The target was a type II toxin-antitoxin system RelE/ParE family toxin from Pseudonocardiaceae.

Target sequence: MGYRVIVHDEVRQIAATLPKAALTSFNEALTVLELTPRNGELLNPAKPDGVWELLFHGGRGRLFYLIIEHAVEVHAVDAQHIG

Starting nanobody, numbered sequentially along the chain: DVQLVESGGGSVQAGGSLRLSCAASGKTSSIFAMGWFRQAPGKEREGVAAGFPASGRTYYADSVKGRFTVSLDNAENTVYLQMNSLKPEDTALYYCAATVLLSGYVDPDDRLDYWGQGTQVTVSS

A model of the two together, with the target as the first chain:
Amino acid sequence: MGYRVIVHDEVRQIAATLPKAALTSFNEALTVLELTPRNGELLNPAKPDGVWELLFHGGRGRLFYLIIEHAVEVHAVDAQHIG
Amino acid sequence: DVQLVESGGGSVQAGGSLRLSCAASGKTSSIFAMGWFRQAPGKEREGVAAGFPASGRTYYADSVKGRFTVSLDNAENTVYLQMNSLKPEDTALYYCAATVLLSGYVDPDDRLDYWGQGTQVTVSS
């Protein structure tokens, strides 16, 4: 299968507040992380094991995550949404 | 439930093209995502490409970007994978998959995945 996506509690809490269109786009983003997590942007290119960002909801949402390659896992660790 | 039927696999020379099709039937209005996975002998299954019926957006694995194109026909509930510039390393059993969300929320464990039987693609050098 693809990567196992582990959604941390901080992200779950934000997702629970999303309106329907944002939640649909958020779920698409999680599916992208399962399949092809490098479709996002590595925030600091000098830290290849660092934090990635994938935008959702037309850029109004930001999903922050780590790729743990040896475990074939992606950890969604933070999110922001501006309404 | 959802049933998936793949077609279009075969053998081609390196540099050639193939087009895979996956027709979905059953409760297809509930499909959140459709996509393609592949598995080569002795390797783990990997994601290749995905499409989202509601948004029309598509995404690709790095290894196939620029060569493969996924497209959706929502009226026919069919996903296609156009594979161009094929390489021997693309040789694999290609599976169509569909995802249905049970809750509409963030928990990846709260969903159903449906799989086709797979169609073989063989690329000779």
């Amino acid at each position: 299968m693809g990567y196992r996506v582990i959604v941390h509690d901080e992200v779950r809490q934000i997702a629970a507040t999303l309106p329907k269109a944002a939640l649909t786009s958020f779920n698409e983003a999680l599916t992208v992380l399962e399949l092809t997590p490098r479709n996002g942007e590595l925030l600091n290119p000098a830290k290849p094991d660092g934090v990635w960002e994938l935008l959702f909801h037309g850029g109004r949402g930001r999903l922050f995550y780590l790729i743990i390659e040896h475990a074939v896992e992606v950890h969604a660790v933070d999110a922001q949404h501006i309404g | 439930d959802v049933q998936l039927v793949e077609s279009g696999g075969g053998s081609v020379q390196a540099g050639g093209s193939l087009r895979l099709s996956c027709a979905a039937s059953g409760k297809t209005s509930s499909i959140f995502a459709m996509g393609w996975f592949r598995q080569a002998p002795g390797k783990e299954r990997e994601g290749v490409a995905a499409g989202f019926p509601a948004s029309g957006r598509t995404y690709y694995a790095d290894s196939v970007k620029g060569r493969f194109t996924v497209s959706l026909d929502n009226a026919e509930n069919t996903v296609y994978l156009q594979m161009n510039s094929l390489k021997p390393e693309d040789t694999a059993l290609y599976y169509c998959a569909a995802t249905v969300l049970l809750s509409g929320y963030v928990d990846p464990d709260d969903r159903l995945d449906y799989w086709g039987q797979g169609t073989q693609v063989t690329v000779s050098s």

All structures and binding outcomes here were predictions, with no experimental measurements behind them.

## Step 1: F32I, F52K and Y105D

The modeled complex suggested that F32I, F52K and Y105D together loosened binding relative to the starting nanobody, the first baseline. Binder F32 in CDR1 had packed against target N27 and E28, F52 in CDR2 against target E28, T31 and V32, and Y105 in CDR3 had grazed N27. The variant could not be placed reliably, so its contacts offered no explanation, and the baseline stood.

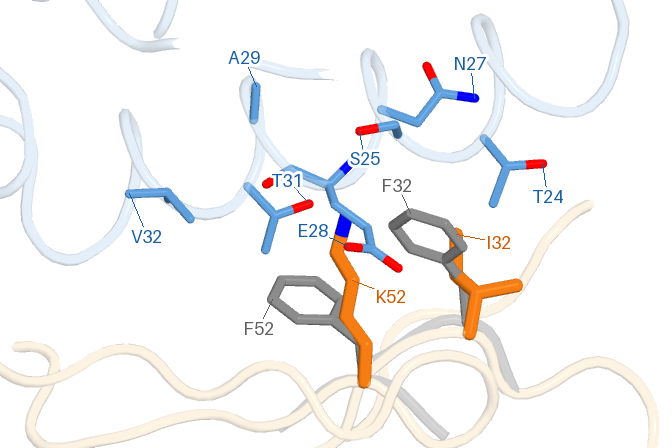
F32I and F52K laid onto the earlier pose near target N27, E28, T31 and V32, with old side chains gray, new ones orange and target residues blue. The close-ups each come from a single predicted structure, whose polar contacts are dashed; the text goes by what most predictions agree on, which may be fewer bonds.

## Step 2: A33S, R57N and G104Y

Under A33S, R57N and G104Y, predicted binding was about the same. Binder position 33 still only brushed target T31, while position 57 traded a salt bridge with target E28 for a hydrogen bond. Y104 packed against target L23 in place of glycine's backbone hydrogen bond to N27. Gains and losses may have canceled, and none of these substitutions was kept.

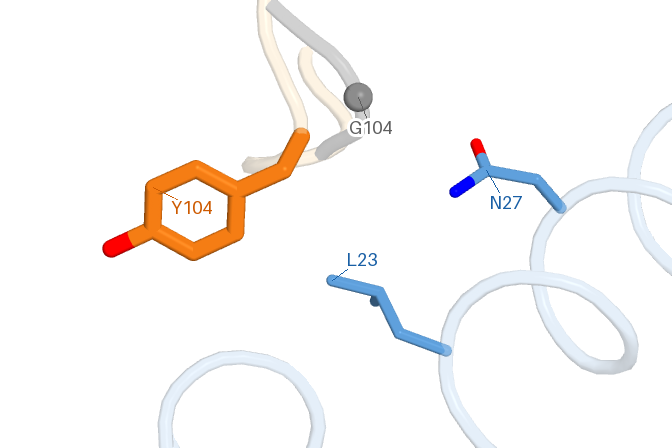
G104Y beside target L23 and N27.

## Step 3: S55T, D109E and D113K

Carrying S55T, D109E and D113K, the modeled complex appeared more stable than the baseline. In CDR2, T55 kept serine's hydrogen bond to target E28 and added packing, plausibly through its extra methyl group. In CDR3, K113 formed a salt bridge with target E34, where aspartate had made no lasting contact. Position 109 had no stable partner before or after. All three were carried forward, sharing the credit.

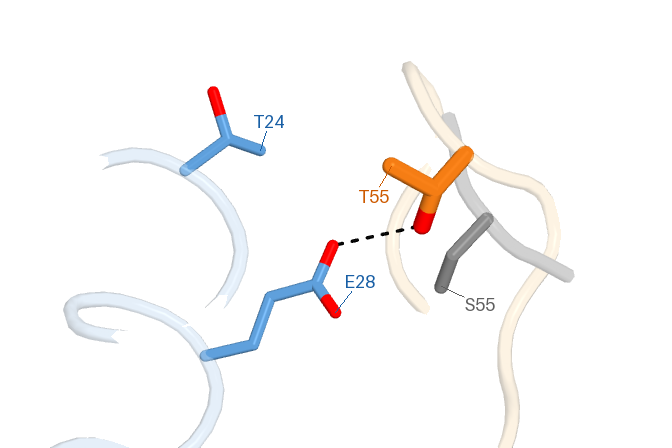
S55T beside target T24 and E28.

## Step 4: A50V

A50V was worth a look, because it improved predicted binding. Alanine at this CDR2 position had scarcely reached target L35, whereas valine packed against it. The larger nonpolar side chain probably filled spare room beside this helix residue, and it joined the baseline.

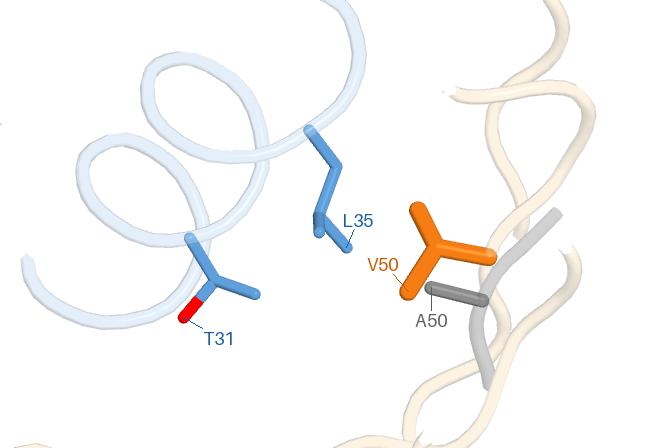
A50V beside target T31 and L35.

## Step 5: T99V

Our calculations indicated that T99V strongly favored complex formation. Threonine in CDR3 had only grazed target T31 and E34, and valine made no persistent target contact, so direct contacts did not explain the gain. Elsewhere, binder K65 and the G104 backbone gained hydrogen bonds to target N39 and N27, respectively, while some CDR3 packing was lost. Replacing a hydroxyl with a methyl may have changed how the loop settled. V99 was carried forward.

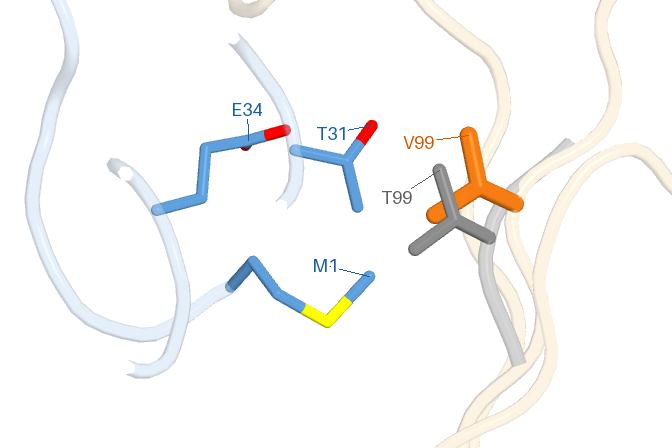
T99V with target M1, T31 and E34.

## Step 6: D107N

The modeled complex suggested that D107N greatly loosened binding. Aspartate in CDR3 had formed a salt bridge with target R12, whereas asparagine offered only a hydrogen bond, and nearby binder Y105 lost its packing on R12 and A15. Because the two side chains are similar in size, the negative charge was probably what mattered. D107 stayed.

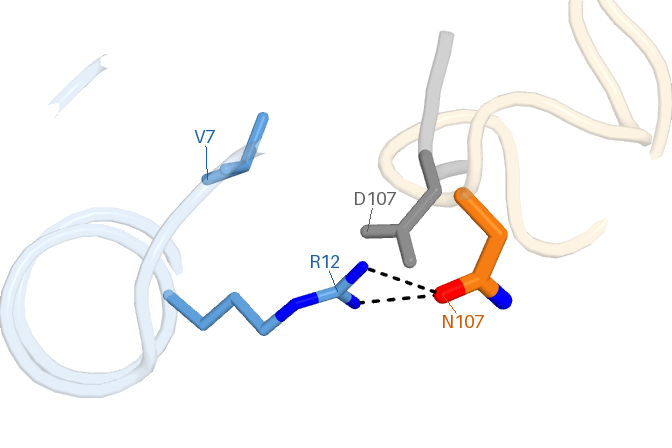
D107N beside target V7 and R12.

## Step 7: F52N

Under F52N, predicted binding was much worse. Phenylalanine had spanned target E28, T31 and V32, but asparagine reached only E28. A small polar side chain was evidently poor cover for this stretch of helix, even though binder Y59 picked up contacts with E28. The baseline was unchanged.

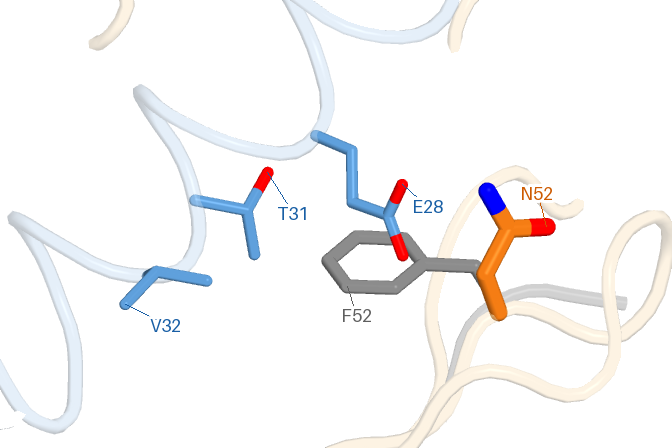
F52N beside target E28, T31 and V32.

## Step 8: P108K

Carrying P108K, the modeled complex appeared far less stable. Proline in CDR3 had nestled against target V5, V7, L30 and E34. Lysine lost that packing and brought its positive charge close to target R4. Both changes likely hurt at this largely nonpolar patch, and proline was retained.

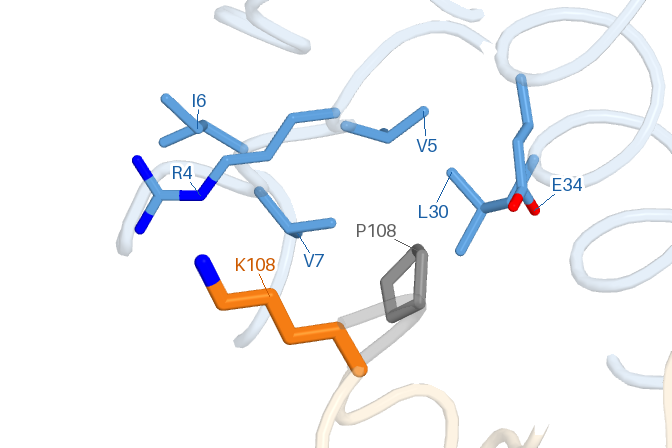
P108K among target R4, V5, V7, L30 and E34.

## Step 9: K113N

K113N was informative, because it sharply impaired predicted binding. Lysine's salt bridge with target E34 gave way to a glancing contact from the shorter, neutral asparagine, and binder P108 also lost its packing on E34. This single substitution suggested that the charge pair introduced in step 3 mattered. K113 stayed.

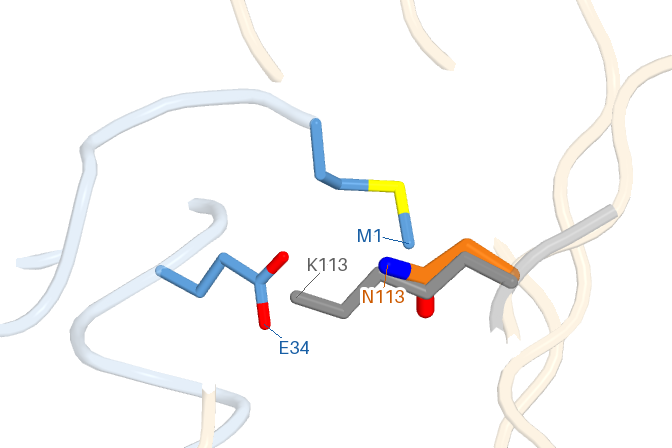
K113N with target M1 and E34.

## Step 10: F32K

Our calculations indicated that F32K strongly disfavored complex formation. The binder's ring had rested against target N27 and E28, while lysine found no lasting partner despite the nearby acid. A broad packing surface seemed more useful here than a flexible positive charge, and F32 remained.

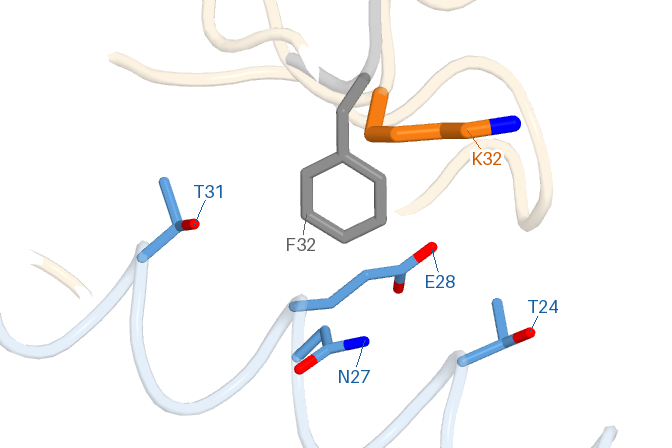
F32K near target N27, E28 and T31.

## Step 11: F52W, Y59S and P108V

The modeled complex suggested that F52W, Y59S and P108V together greatly loosened binding. W52 kept phenylalanine's contacts with target E28, T31 and V32. S59 replaced tyrosine's packing on target V32 and N39 with a hydrogen bond to N39, and V108 retained only V5 among proline's partners. The pose also shifted, bringing binder E44 near the like-charged target E69. No single substitution could be blamed, and the set was dropped.

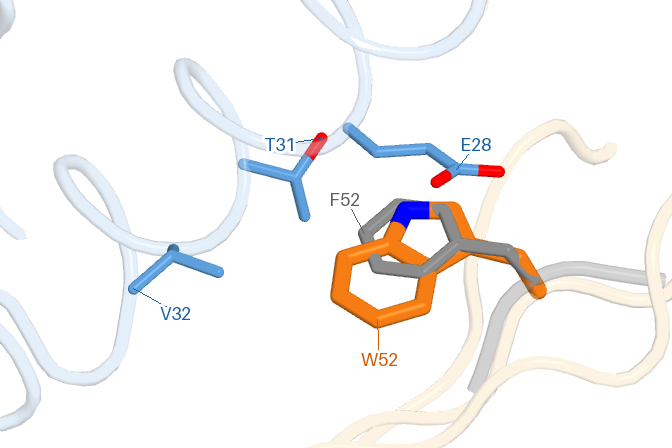
F52W beside target E28, T31 and V32.

## Step 12: T55S, E109D and K113D

Under T55S, E109D and K113D, which reversed step 3, predicted binding was much worse. S55 kept the hydrogen bond to target E28 but lost the packing, and D109 lost a faint contact with target R4. D113 lay against target M1, with no salt bridge to E34. Given step 9, losing that bridge probably contributed. The baseline stood.

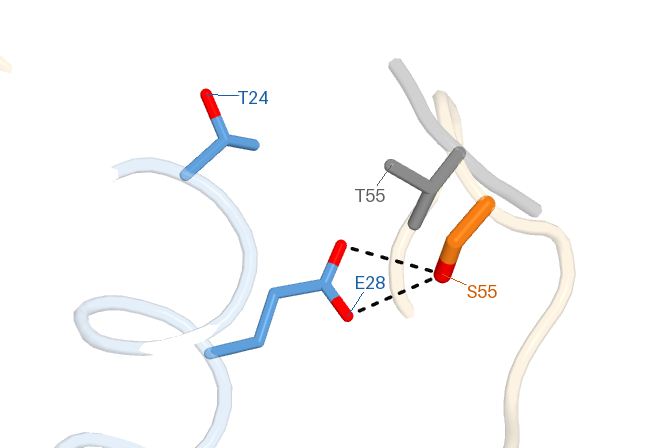
T55S beside target T24 and E28.

## Step 13: Y105S

Carrying Y105S, the modeled complex appeared far less stable. Although marginal in the starting nanobody, Y105 packed against target R12, A15, F26 and L30 in the baseline. Serine held none of these contacts, and the adjacent binder G104 lost its backbone hydrogen bond to target N27. Serine was presumably too small to bridge the patch, so tyrosine stayed.

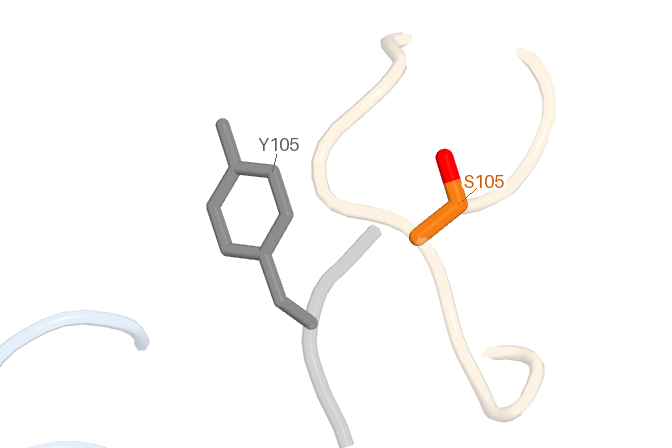
Y105S with the old binder laid onto the new pose, and no target residue close enough to be drawn.

## Step 14: V50A, L112E and K113D

The combination of V50A, L112E and K113D was worth a look, because it greatly impaired predicted binding. A50 again barely reached target L35, and D113 again exchanged the salt bridge with target E34 for packing on M1. Binder position 112 made no lasting target contact as either residue. The result agreed with steps 4 and 9 but left L112E's own effect unknown. None was kept.

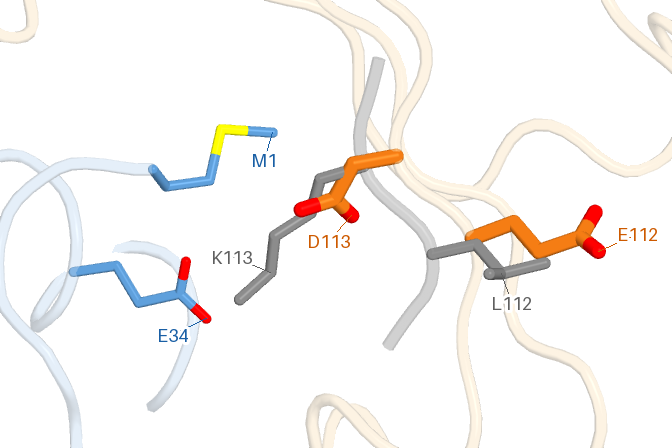
K113D and L112E with target M1 and E34.

## Step 15: T55Y, L101S and Y105V

Our calculations indicated that T55Y, L101S and Y105V together strongly disfavored complex formation. Y55 packed against target T24, giving up threonine's hydrogen bond and packing with E28. In CDR3, S101 lost leucine's contact with target N27, and V105 kept none of tyrosine's contacts. Any of these losses could have contributed, and the baseline was retained.

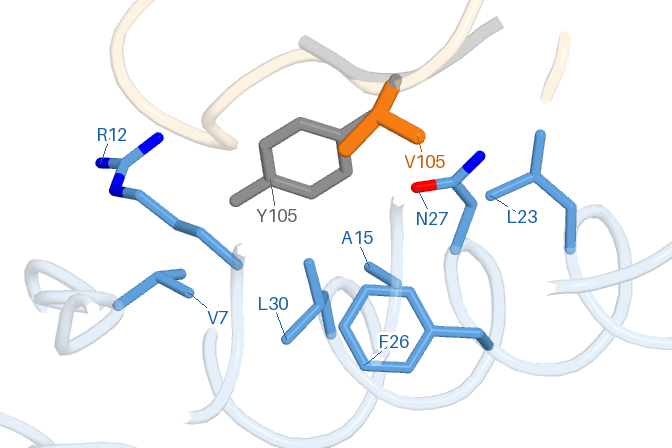
Y105V with target residues including R12, A15, F26 and L30.

## Step 16: F52L

The modeled complex suggested that F52L greatly loosened binding. Like asparagine in step 7, leucine touched target E28 but lost T31 and V32. Nonpolar character alone therefore seemed insufficient without the reach of an aromatic ring. F52 stayed.

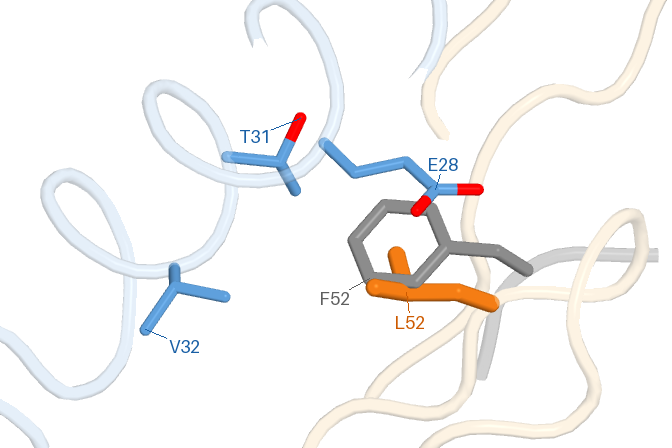
F52L beside target E28, T31 and V32.

## Step 17: Y105W

Under Y105W, predicted binding was worse, though by less than with serine. Tryptophan kept the packing on target A15, F26 and L30 and added V7, but lost R12, while binder P108 lost its contact with target E34. A large ring apparently preserved much of the fit, with tyrosine's shape suiting the site better. The substitution was not kept.

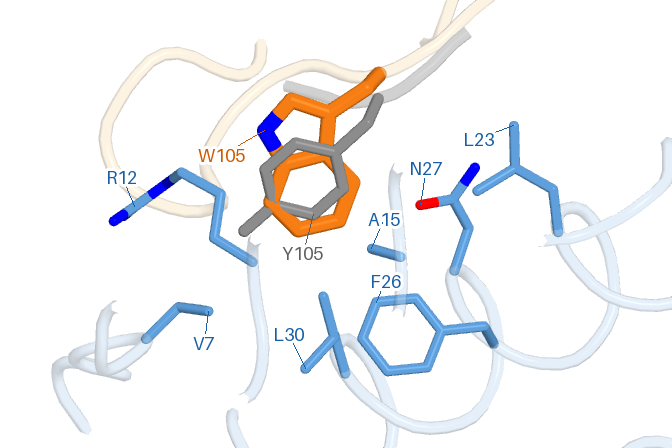
Y105W among target V7, R12, A15, F26 and L30.

## What the predictions favored

The best design was the baseline reached in step 5, carrying A50V, S55T, T99V, D109E and D113K. Its interface was modeled with confidence, and it was predicted to bind far better than the starting nanobody.

Final sequence: DVQLVESGGGSVQAGGSLRLSCAASGKTSSIFAMGWFRQAPGKEREGVAVGFPATGRTYYADSVKGRFTVSLDNAENTVYLQMNSLKPEDTALYYCAAVVLLSGYVDPEDRLKYWGQGTQVTVSS

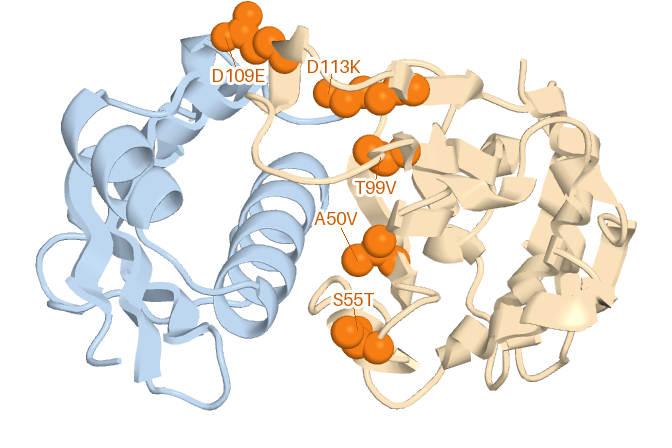
The whole final complex, with the target pale blue, the binder pale orange and the side chains that differ from the start as orange spheres.

The predictions favored close packing along the target helix that runs through N27 to L35. That meant phenylalanine at binder position 32 against N27 and E28, phenylalanine at 52 across E28, T31 and V32, and valine at 50 against L35. Binder T55 and R57 supplied polar partners for target E28, though neither was tested alone.

In CDR3, the predictions favored tyrosine at 105 over target R12, A15, F26 and L30, and compact proline at 108 against V5, V7, L30 and E34. They also favored two charge pairs, with an acid at binder 107 facing target R12 and a base at binder 113 facing target E34. Valine at 99 was preferred to threonine, apparently for indirect reasons.

The changes to avoid, by these calculations, were neutralizing either charge pair, replacing the rings at binder positions 32, 52 or 105 with nonaromatic side chains, enlarging 105 to tryptophan, and placing a positive charge at 108 near target R4.